User: A tyrosine sits on a strand beside a pair of leucines in my target, TEN1, a telomere length regulation and capping protein from Sordariomycetes. I have a 93-residue minibinder modelled against that surface.

The target sequence is: MSRGPLPTQLCLLSDLLSKSPGAKVRFLGCVTSYSTVSAVLTLKHDFPQGSNVTALVDVSLLLETLKSAETSIGEWVNVIGYVTPAPSGTRTRGTSRNPQNVAIQALLLYSAGPLNVQRYETNFGAD

The starting binder is: LKFKNLSEEDKKRALKIQKSLLDFASKYNYYISSKNKDKVLDFLTNMKKEIKKIIDKFNDIEEIDDEDYEIYERLDALLSIVVDYEDYIQQIQ

Co-folded model of the target and the binder:
């Protein structure tokens, strides 16, 4: 399959670590920071509670369509994108806890709107 | 007929579809009920047809450059949104 699209895997943000680079994923996350210099959006979703996974979402391909509300801290957004290899030599401030960062190349990003986050989590509750 | 690249008109159409569908996904989620599900299904069916028309043109392209491949990947991702909403709506009584 040299040119066919990968099937999109719906998953929790906390499950992104289990995905191989190149996997196409769809997940929900809450914006915790945005760097306009690197075009990286930082997303978290603390579910299951105590999850310490951060999605580092490269939005460089989306800059022409990205809305300011989608980069606001506290906003919930859906991401469809690829899991990418972490950049070599990227250092995080979380070395004391070995932060579980996952790099994502975003294809699409859109606001979750009036999503009930608890209902979303219930759909994964048998995990 | 084979094309060397996706046409500029098709690229513009893909962006318009993306905007329409993402606006729908961001706002219409809380409006879907038994009262409006037929209207929503009609919208989704139309979006699916428009997406597939462009995706089908990739069968006619001999070599896909990185820009065209990204458009193809985005259209496939948009199609996955349509399918997910269709499945959700089938569960509404």
């Amino acid at each position: 399959m040299s040119r066919g699209p990968l099937p999109t895997q719906l998953c929790l943000l906390s499950d992104l670590l289990s995905k191989s680079p190149g996997a196409k994923v769809r997940f929900l996350g809450c914006v915790t920071s945005y760097s306009t210099v690197s075009a990286v959006l930082t997303l978290k979703h603390d579910f299951p509670q105590g999850s310490n996974v951060t999605a580092l979402v490269d939005v460089s391909l989306l800059l022409e369509t990205l809305k300011s509300a989608e980069t606001s801290i506290g906003e919930w957004v859906n991401v469809i994108g690829y899991v990418t290899p972490a950049p070599s030599g990227t250092r995080t401030r979380g070395t004391s806890r070995n932060p579980q960062n996952v790099a994502i190349q975003a294809l699409l990003l859109y606001s979750a709107g009036p999503l009930n986050v608890q209902r979303y989590e219930t759909n994964f509750g048998a995990d | 007929l084979k094309f060397k690249n996706l046409s500029e008109e098709d690229k513009k159409r893909a962006l318009k579809i993306q905007k329409s569908l993402l606006d729908f996904a961001s706002k219409y989620n809380y409006y879907i009920s038994s009262k409006n599900k037929d209207k929503v299904l009609d919208f989704l069916t139309n979006m699916k047809k428009e997406i597939k028309k462009i995706i089908d043109k990739f069968n006619d392209i001999e070599e896909i450059d990185d820009e065209d491949y990204e458009i193809y990947e985005r259209l496939d991702a948009l199609l996955s949104i349509v399918v997910d909403y269709e499945d959700y709506i089938q569960q509404i009584q």

How do they fit together?

Reply: Every structure and binding effect here is a computed prediction, with no experiment behind it. That tyrosine is the target's Tyr110, contacted by binder Leu22 and Ala25 from helix 1 and Ile81 from helix 3. Binder Gln18, Arg74, Ala77 and Leu78 meet target Leu108, while Asp23, Asp76 and Asp84 form salt bridges with target Lys67, Lys24 and Arg26, respectively. Each variant swaps binder residues in the template, the best design so far, and is compared with it.

User: I only have budget for variants that improve binding. Ile64, in a loop, has no stable target contact. Does Ile64→Glu qualify?

Reply: It doesn't; predicted binding is flat, so the template stays. Glu64 reaches target Met1, while binder Arg74 loses a hydrogen bond to the backbone of target Leu61. Touching a chain end probably adds little.

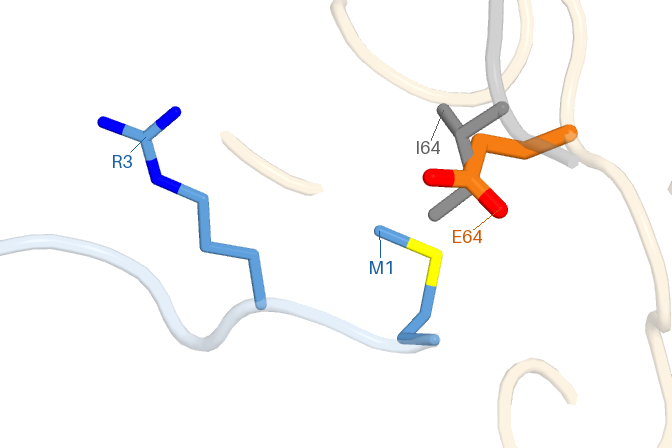
Ile64→Glu near target Met1 and Arg3, with the old side chain gray, the new one orange and target residues blue. Dashes in these pictures mark polar contacts in a single prediction; only those that persist from model to model count as bonds in the text.

User: On helix 3, Asp76 rests on target Pro5 and pairs with Lys24, and Ser80 grazes target Thr8, Arg26 and Ile80. Would Asp76→Trp with Ser80→Gln mature affinity?

Reply: No, predicted affinity stays level, and neither is kept. Trp76 retains Pro5 without the salt bridge, Gln80 only brushes Thr8, and binder Asp84 stops packing against target Arg26. That Lys24 bridge seems dispensable in this combination.

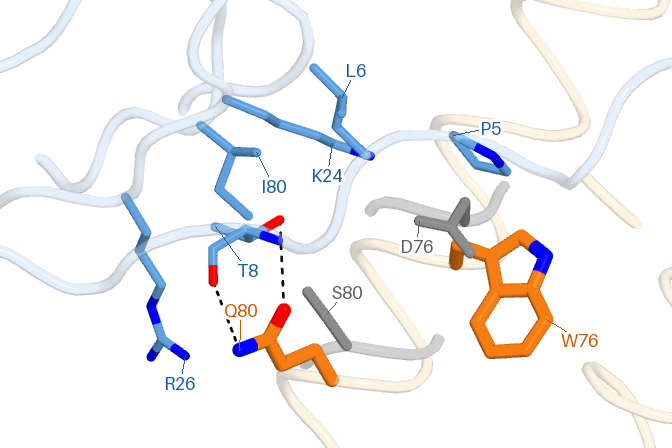
Asp76→Trp and Ser80→Gln among target Pro5, Thr8, Lys24, Arg26 and Ile80.

User: Tyr72, also on helix 3, lies against target Pro5. Can I order Tyr72→Trp with Ser80→Glu without worrying about losing binding?

Reply: Yes, binding is predicted to improve, and this becomes the template. Trp72 stays on Pro5, and Glu80 packs and hydrogen-bonds with target Thr8. The binder shifts, and its Ser26 loses a hydrogen bond to the backbone of target Ser111. A broader ring on proline and a new polar anchor could both help, but neither swap can take sole credit.

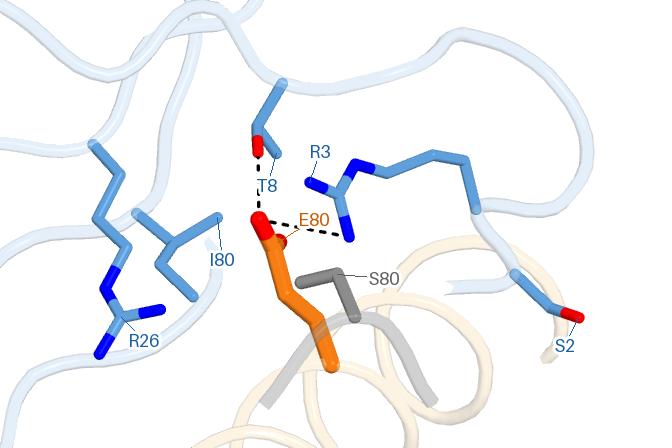
Ser80→Glu near target Thr8, Arg26 and Ile80.

User: With Glu80 now bonded to target Thr8, would a Glu80→Arg variant lose grip?

Reply: Yes, its modelled grip loosens, so Glu80 stays. Arg80 finds no lasting contact. It gives up Thr8 and puts positive charge near target Arg26, both plausible costs.

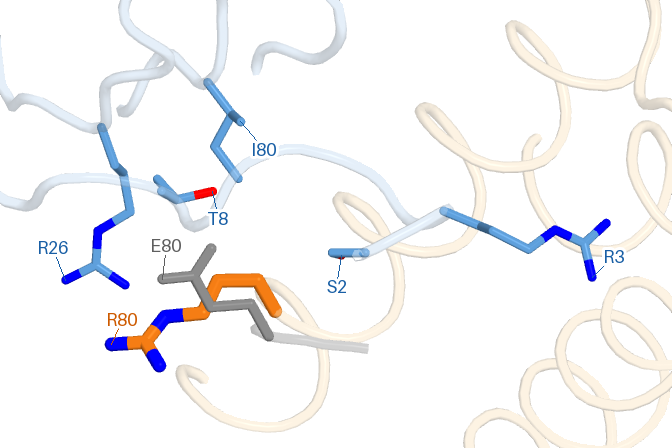
Glu80→Arg near target Arg3, Thr8 and Arg26.

User: Quick question: Tyr28 on helix 1 just skims target Pro114. Does Tyr28→Arg make the binder bind better?

Reply: Yes, predicted binding goes up, and Arg28 joins the template. It has no consistent target contact, so the contacts don't explain the gain.

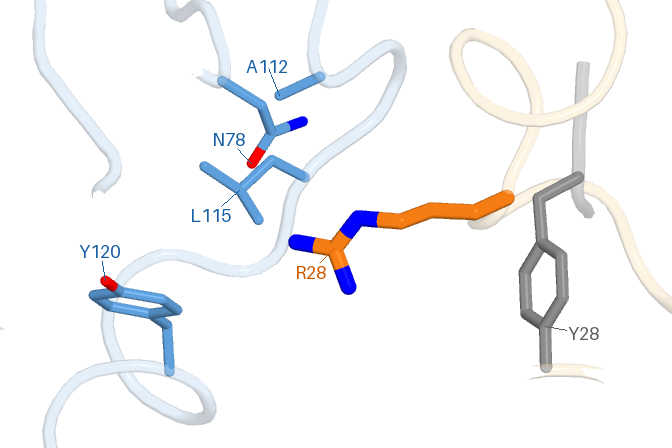
Tyr28→Arg near target Ala112, Leu115 and Tyr120, with the old binder overlaid on the new pose.

User: Loop residue Ile64 now grazes target Arg3, and Leu78 on helix 3 sits against target Leu108. Is Ile64→Val with Leu78→Phe an upgrade?

Reply: No, it's a large predicted downgrade, and both are dropped. The new residues keep those same contacts, but binder Gln18 loses target Leu108 and Leu22 loses target Tyr110. The bulkier ring may displace helix 1, though the valine could contribute too.

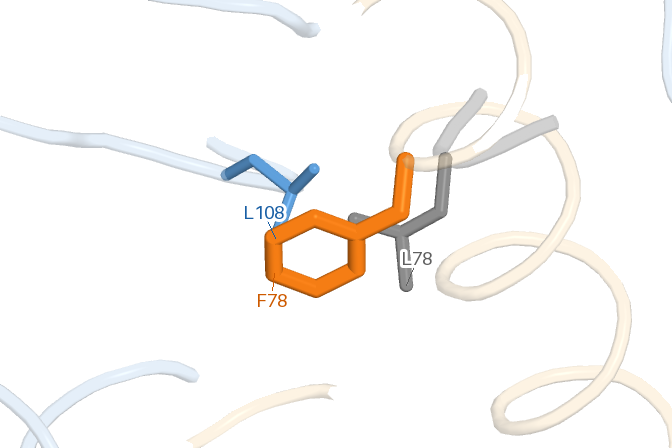
Leu78→Phe beside target Leu108.

User: Leu22 on helix 1 leans on target Tyr110. Does Leu22→Val earn a place in my budget?

Reply: It doesn't; predicted binding goes down, so Leu22 stays. Val22 merely brushes target Glu70 and Leu109, and binder Glu80 loses a hydrogen bond to the backbone of target Thr8. Valine is probably too short to cover the tyrosine.

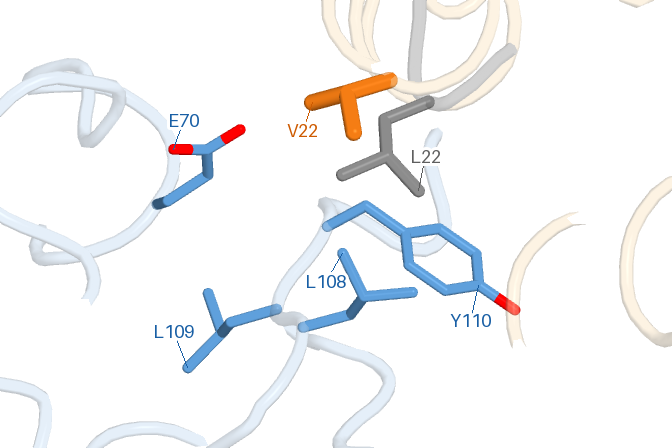
Leu22→Val near target Glu70, Leu108, Leu109 and Tyr110.

User: Arg74 on helix 3 hydrogen-bonds to the backbone of target Leu61 and Leu107, and packs against Leu107 and Leu108. Would Arg74→Lys count as affinity maturation?

Reply: No, computed affinity stays flat, and the template keeps arginine. Lys74 retains only the Leu107 packing, while the backbone of binder Glu62 gains a hydrogen bond to target Arg3. A long, flexible, positive side chain may be enough here.

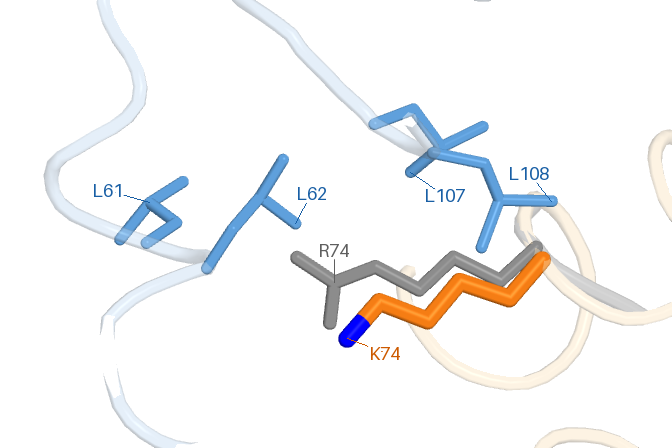
Arg74→Lys among target Leu61, Leu62, Leu107 and Leu108.

User: Neighboring Glu73 touches target Pro5, Tyr82 and Leu107, with a hydrogen bond to Tyr82. Can I order Glu73→Asp without risking binding?

Reply: Yes, binding is expected to improve, and Asp73 enters the template. It keeps all those contacts and adds a salt bridge to target Lys24. The shorter side chain apparently places the carboxylate where it can serve both the tyrosine and the lysine.

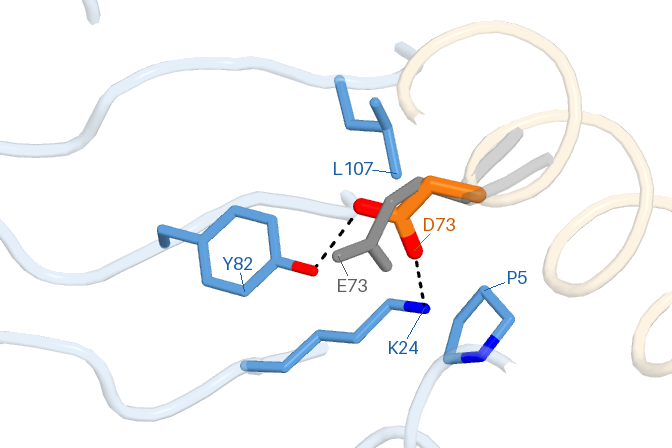
Glu73→Asp among target Pro5, Lys24, Tyr82 and Leu107.

User: Ser26 on helix 1 rests against target Ser111, and the backbone of Phe58 on helix 2 hydrogen-bonds to target Arg3. Would Ser26→His with Phe58→Arg lose grip?

Reply: Yes, the predicted grip loosens sharply, and both are discarded. No reliable binding arrangement emerges, so there are no new contacts to interpret. Histidine might crowd Ser111, or arginine might unsettle the binder's fold.

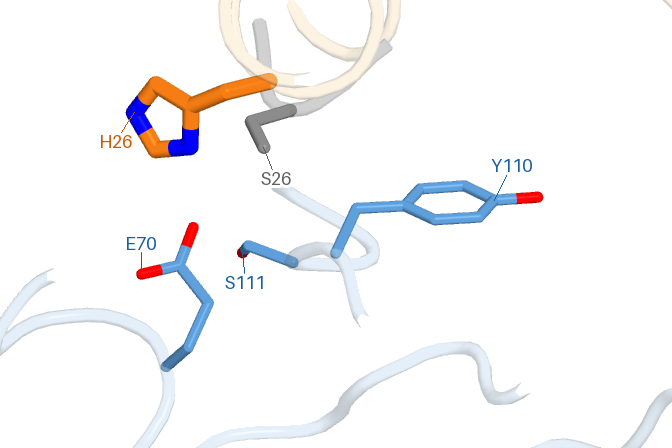
Ser26→His near target Glu70, Tyr110 and Ser111.

User: On helix 3, binder Glu70 lightly touches target Leu61 and Leu107, and Leu78 meets target Leu108. Does Glu70→Asp with Leu78→Asp bind better?

Reply: No, it's predicted to bind far worse, leaving the template unchanged. Neither aspartate holds a contact, and the binder sits differently. A charge facing Leu108 is the likely problem, though this pair doesn't isolate it.

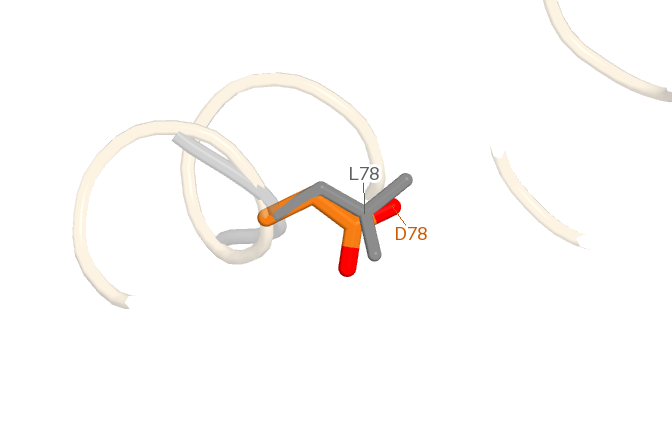
Leu78→Asp, with the old binder overlaid on the new pose and no target residue close enough to draw.

User: Ala25 on helix 1 touches target Tyr110, and Asp73 links target Lys24 and Tyr82. Is Ala25→Ser with Asp73→Glu an upgrade?

Reply: No, it's a steep predicted downgrade, and neither carries forward. Ser25 keeps Tyr110 and hydrogen-bonds to the backbone of target Ser111, and binder Ala77 picks up target Leu108, but Glu73 loses the Lys24 bridge. That fits the earlier preference for aspartate, although a polar serine against the ring may also cost something.

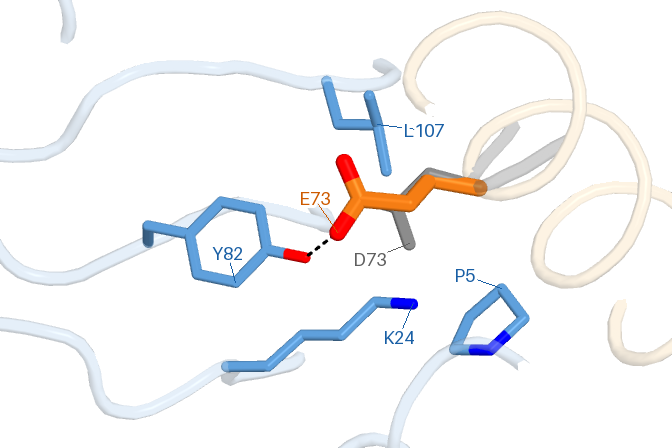
Asp73→Glu among target Pro5, Lys24, Tyr82 and Leu107.

User: Ala77 on helix 3 nestles against target Ile80. Does Ala77→Asp qualify for the budget?

Reply: It doesn't; predicted binding falls a long way, so Ala77 stays. Asp77 keeps Ile80, hydrogen-bonds to target Thr8 and pairs with target Lys24. However, binder Asp73 loses its packing on target Tyr82 and Leu107, and Arg74 loses its bond to the Leu107 backbone. The new polar contacts probably can't repay forcing a larger, charged group into a snug, greasy spot.

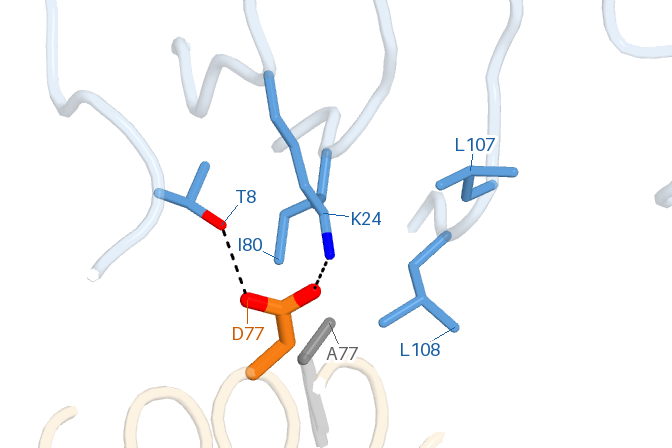
Ala77→Asp among target Thr8, Lys24, Ile80, Leu107 and Leu108.

User: Back to Leu78 and its contact with target Leu108. Would Leu78→Glu alone mature affinity?

Reply: No, it severely erodes predicted affinity, and leucine is retained. Glu78 makes no stable contact, and the binder adopts another pose. As a single swap, this supports the inference that Leu108 needs a hydrophobic partner here.

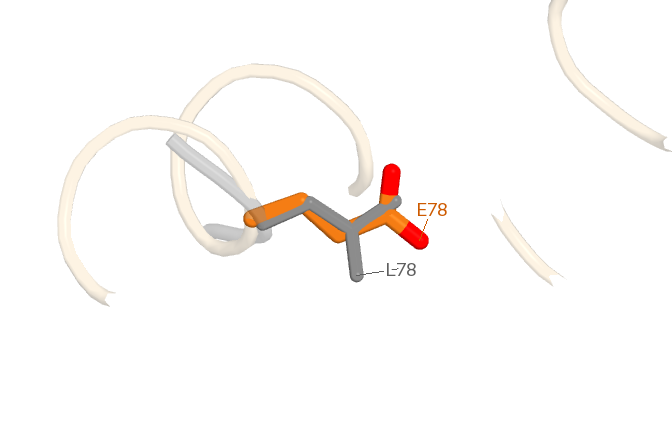
Leu78→Glu, with the old binder superimposed on the new pose and no target residue near enough to show.

User: On helix 1, Ser26 meets target Ser111 and Arg28 now skims target Pro114. Can I order Ser26→Ile with Arg28→Thr without losing binding?

Reply: No, predicted binding drops, so the template stands. Ile26 still meets Ser111, Thr28 has no lasting contact, and binder Ala25 comes off target Tyr110. Isoleucine may prop the helix away, but losing Arg28 could matter as well.

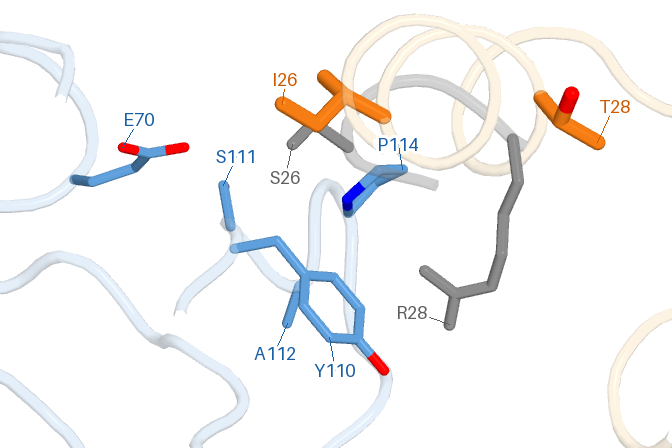
Ser26→Ile and Arg28→Thr near target Tyr110, Ser111, Ala112 and Pro114.

User: Glu80 packs against target Thr8 and hydrogen-bonds to both its side chain and backbone. Would Glu80→Tyr lose grip?

Reply: No, the modelled grip is about the same, and Glu80 remains in the template. Tyr80 lies across target Thr8, Arg26 and Ile80. Binder Leu22 moves from target Tyr110 to Thr65 and Leu108, binder Gln18 and Arg74 lose Leu108, and the binder's Glu62 backbone bonds to target Arg3. Broader packing seems to offset the lost hydrogen bonds.

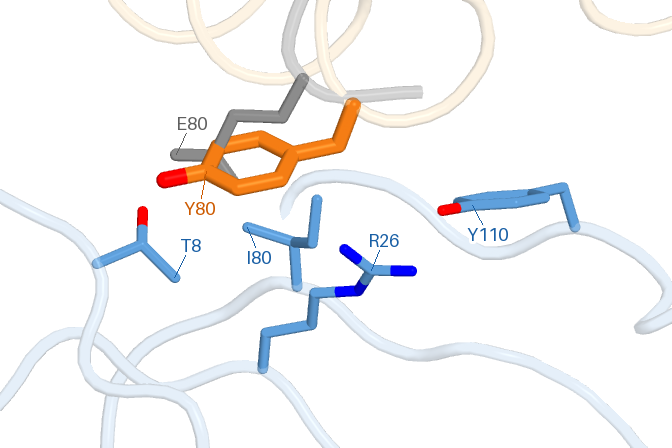
Glu80→Tyr near target Thr8, Arg26, Ile80 and Tyr110.

User: Arg74 still spans target Leu61, Leu107 and Leu108. Does Arg74→His bind better?

Reply: No, predicted binding is much worse, so Arg74 stays. His74 keeps the packing and backbone bond at Leu107 but loses the other two leucines, while binder Arg28 pairs with target Glu75 and Ala77 gains Leu108. Lysine lost those leucines too without a predicted penalty, so histidine's shorter reach, rigidity or lack of a firm charge is a likelier cause.

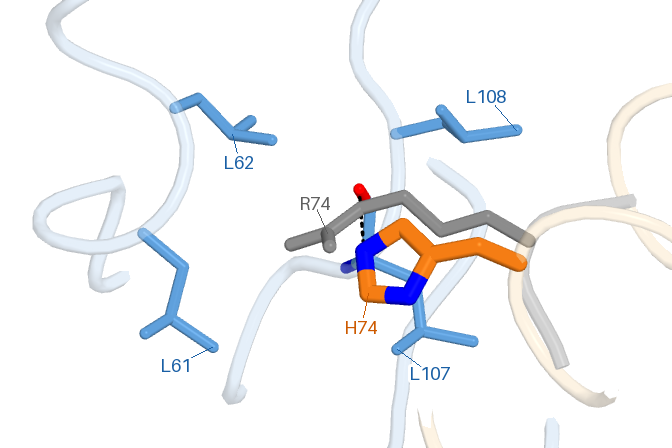
Arg74→His among target Leu61, Leu62, Leu107 and Leu108.

User: Glu80 holds target Thr8, while Tyr88, further along helix 3, has no regular target contact. Is Glu80→Thr with Tyr88→Thr an upgrade?

Reply: No, it's a predicted downgrade, and neither is adopted. Thr80 only grazes target Thr8 and Arg26, and Thr88 stays unengaged, although binder Asp76 pairs with target Lys24 and Ala77 gains Leu108. Threonine at 80 may offer neither glutamate's bonds nor tyrosine's surface, but the swap at 88 could share the blame.

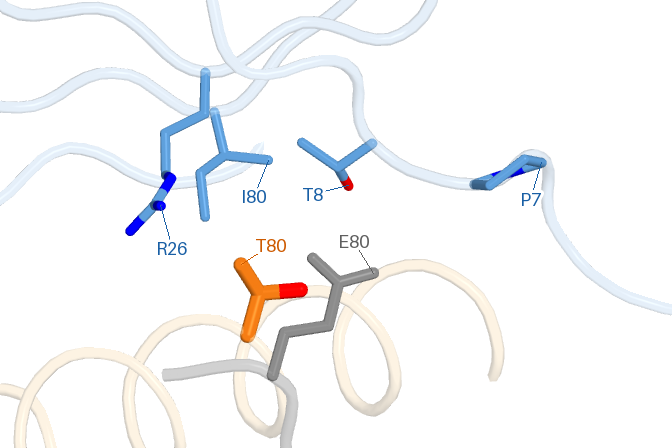
Glu80→Thr near target Pro7, Thr8, Arg26 and Ile80.

User: Asn29 on helix 1 brushes target Pro114, and Asp84 on helix 3 pairs with target Arg26. Does Asn29→Gly with Asp84→Glu make the budget?

Reply: It qualifies; predicted binding goes up, making this the template. Glu84 keeps the salt bridge, and Gly29 has no stable contact. Binder Tyr30 now packs against target Ala112 and hydrogen-bonds to its backbone, while Ile81 loses target Ile80. Glycine may let the helix end settle closer, or glutamate may reach Arg26 more comfortably; their effects can't be separated.

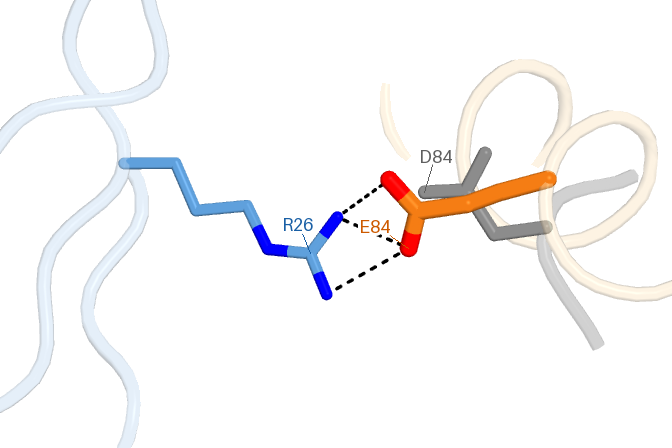
Asp84→Glu beside target Arg26.

User: Which design comes out best overall?

Reply: That last template, carrying Tyr28→Arg, Asn29→Gly, Tyr72→Trp, Glu73→Asp, Ser80→Glu and Asp84→Glu. It is predicted to bind far better than the start, with a confidently modelled interface.

Its sequence is: LKFKNLSEEDKKRALKIQKSLLDFASKRGYYISSKNKDKVLDFLTNMKKEIKKIIDKFNDIEEIDDEDYEIWDRLDALLEIVVEYEDYIQQIQ

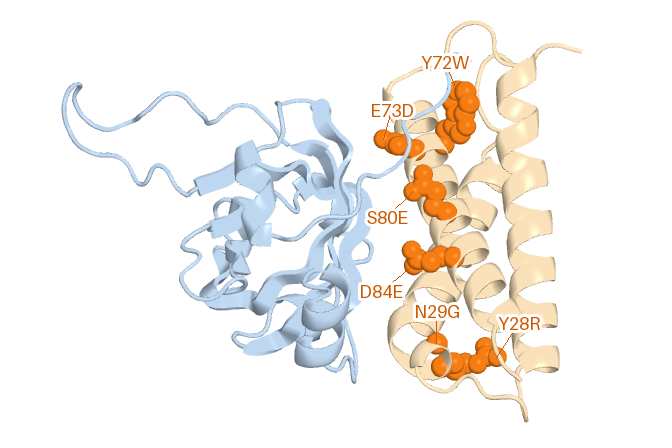
The whole final complex, with the target pale blue, the binder pale orange and side chains that differ from the start as orange spheres.

User: So what does this target want from a binder?

Reply: The predictions favor a close hydrophobic fit over target Ile80, Leu108 and Tyr110, supplied by binder Leu22, Ala25, Ala77, Leu78 and Ile81. Beside it, they favor a long, positive side chain at binder position 74, arginine or lysine, against target Leu107.

Around that patch, they favor well-placed acids: binder Asp73 for target Lys24 and Tyr82, Glu80 for target Thr8, and an acid at 84 for target Arg26. Tyrosine is a comparable alternative at 80. Aromatics cover the target's loops in the best design, with binder Trp72 on Pro5 and Tyr30 on Ala112, Pro114 and Leu115, though neither contribution is isolated. Binder Arg28 is favored for no visible reason.

They argue against acids at binder positions 77 and 78, a shorter side chain at 22, histidine at 74 and arginine at 80. Extra bulk at 26 or 78 also looks risky, on evidence from paired swaps only. A new hydrogen bond or salt bridge is a poor trade when it disturbs the packing around it.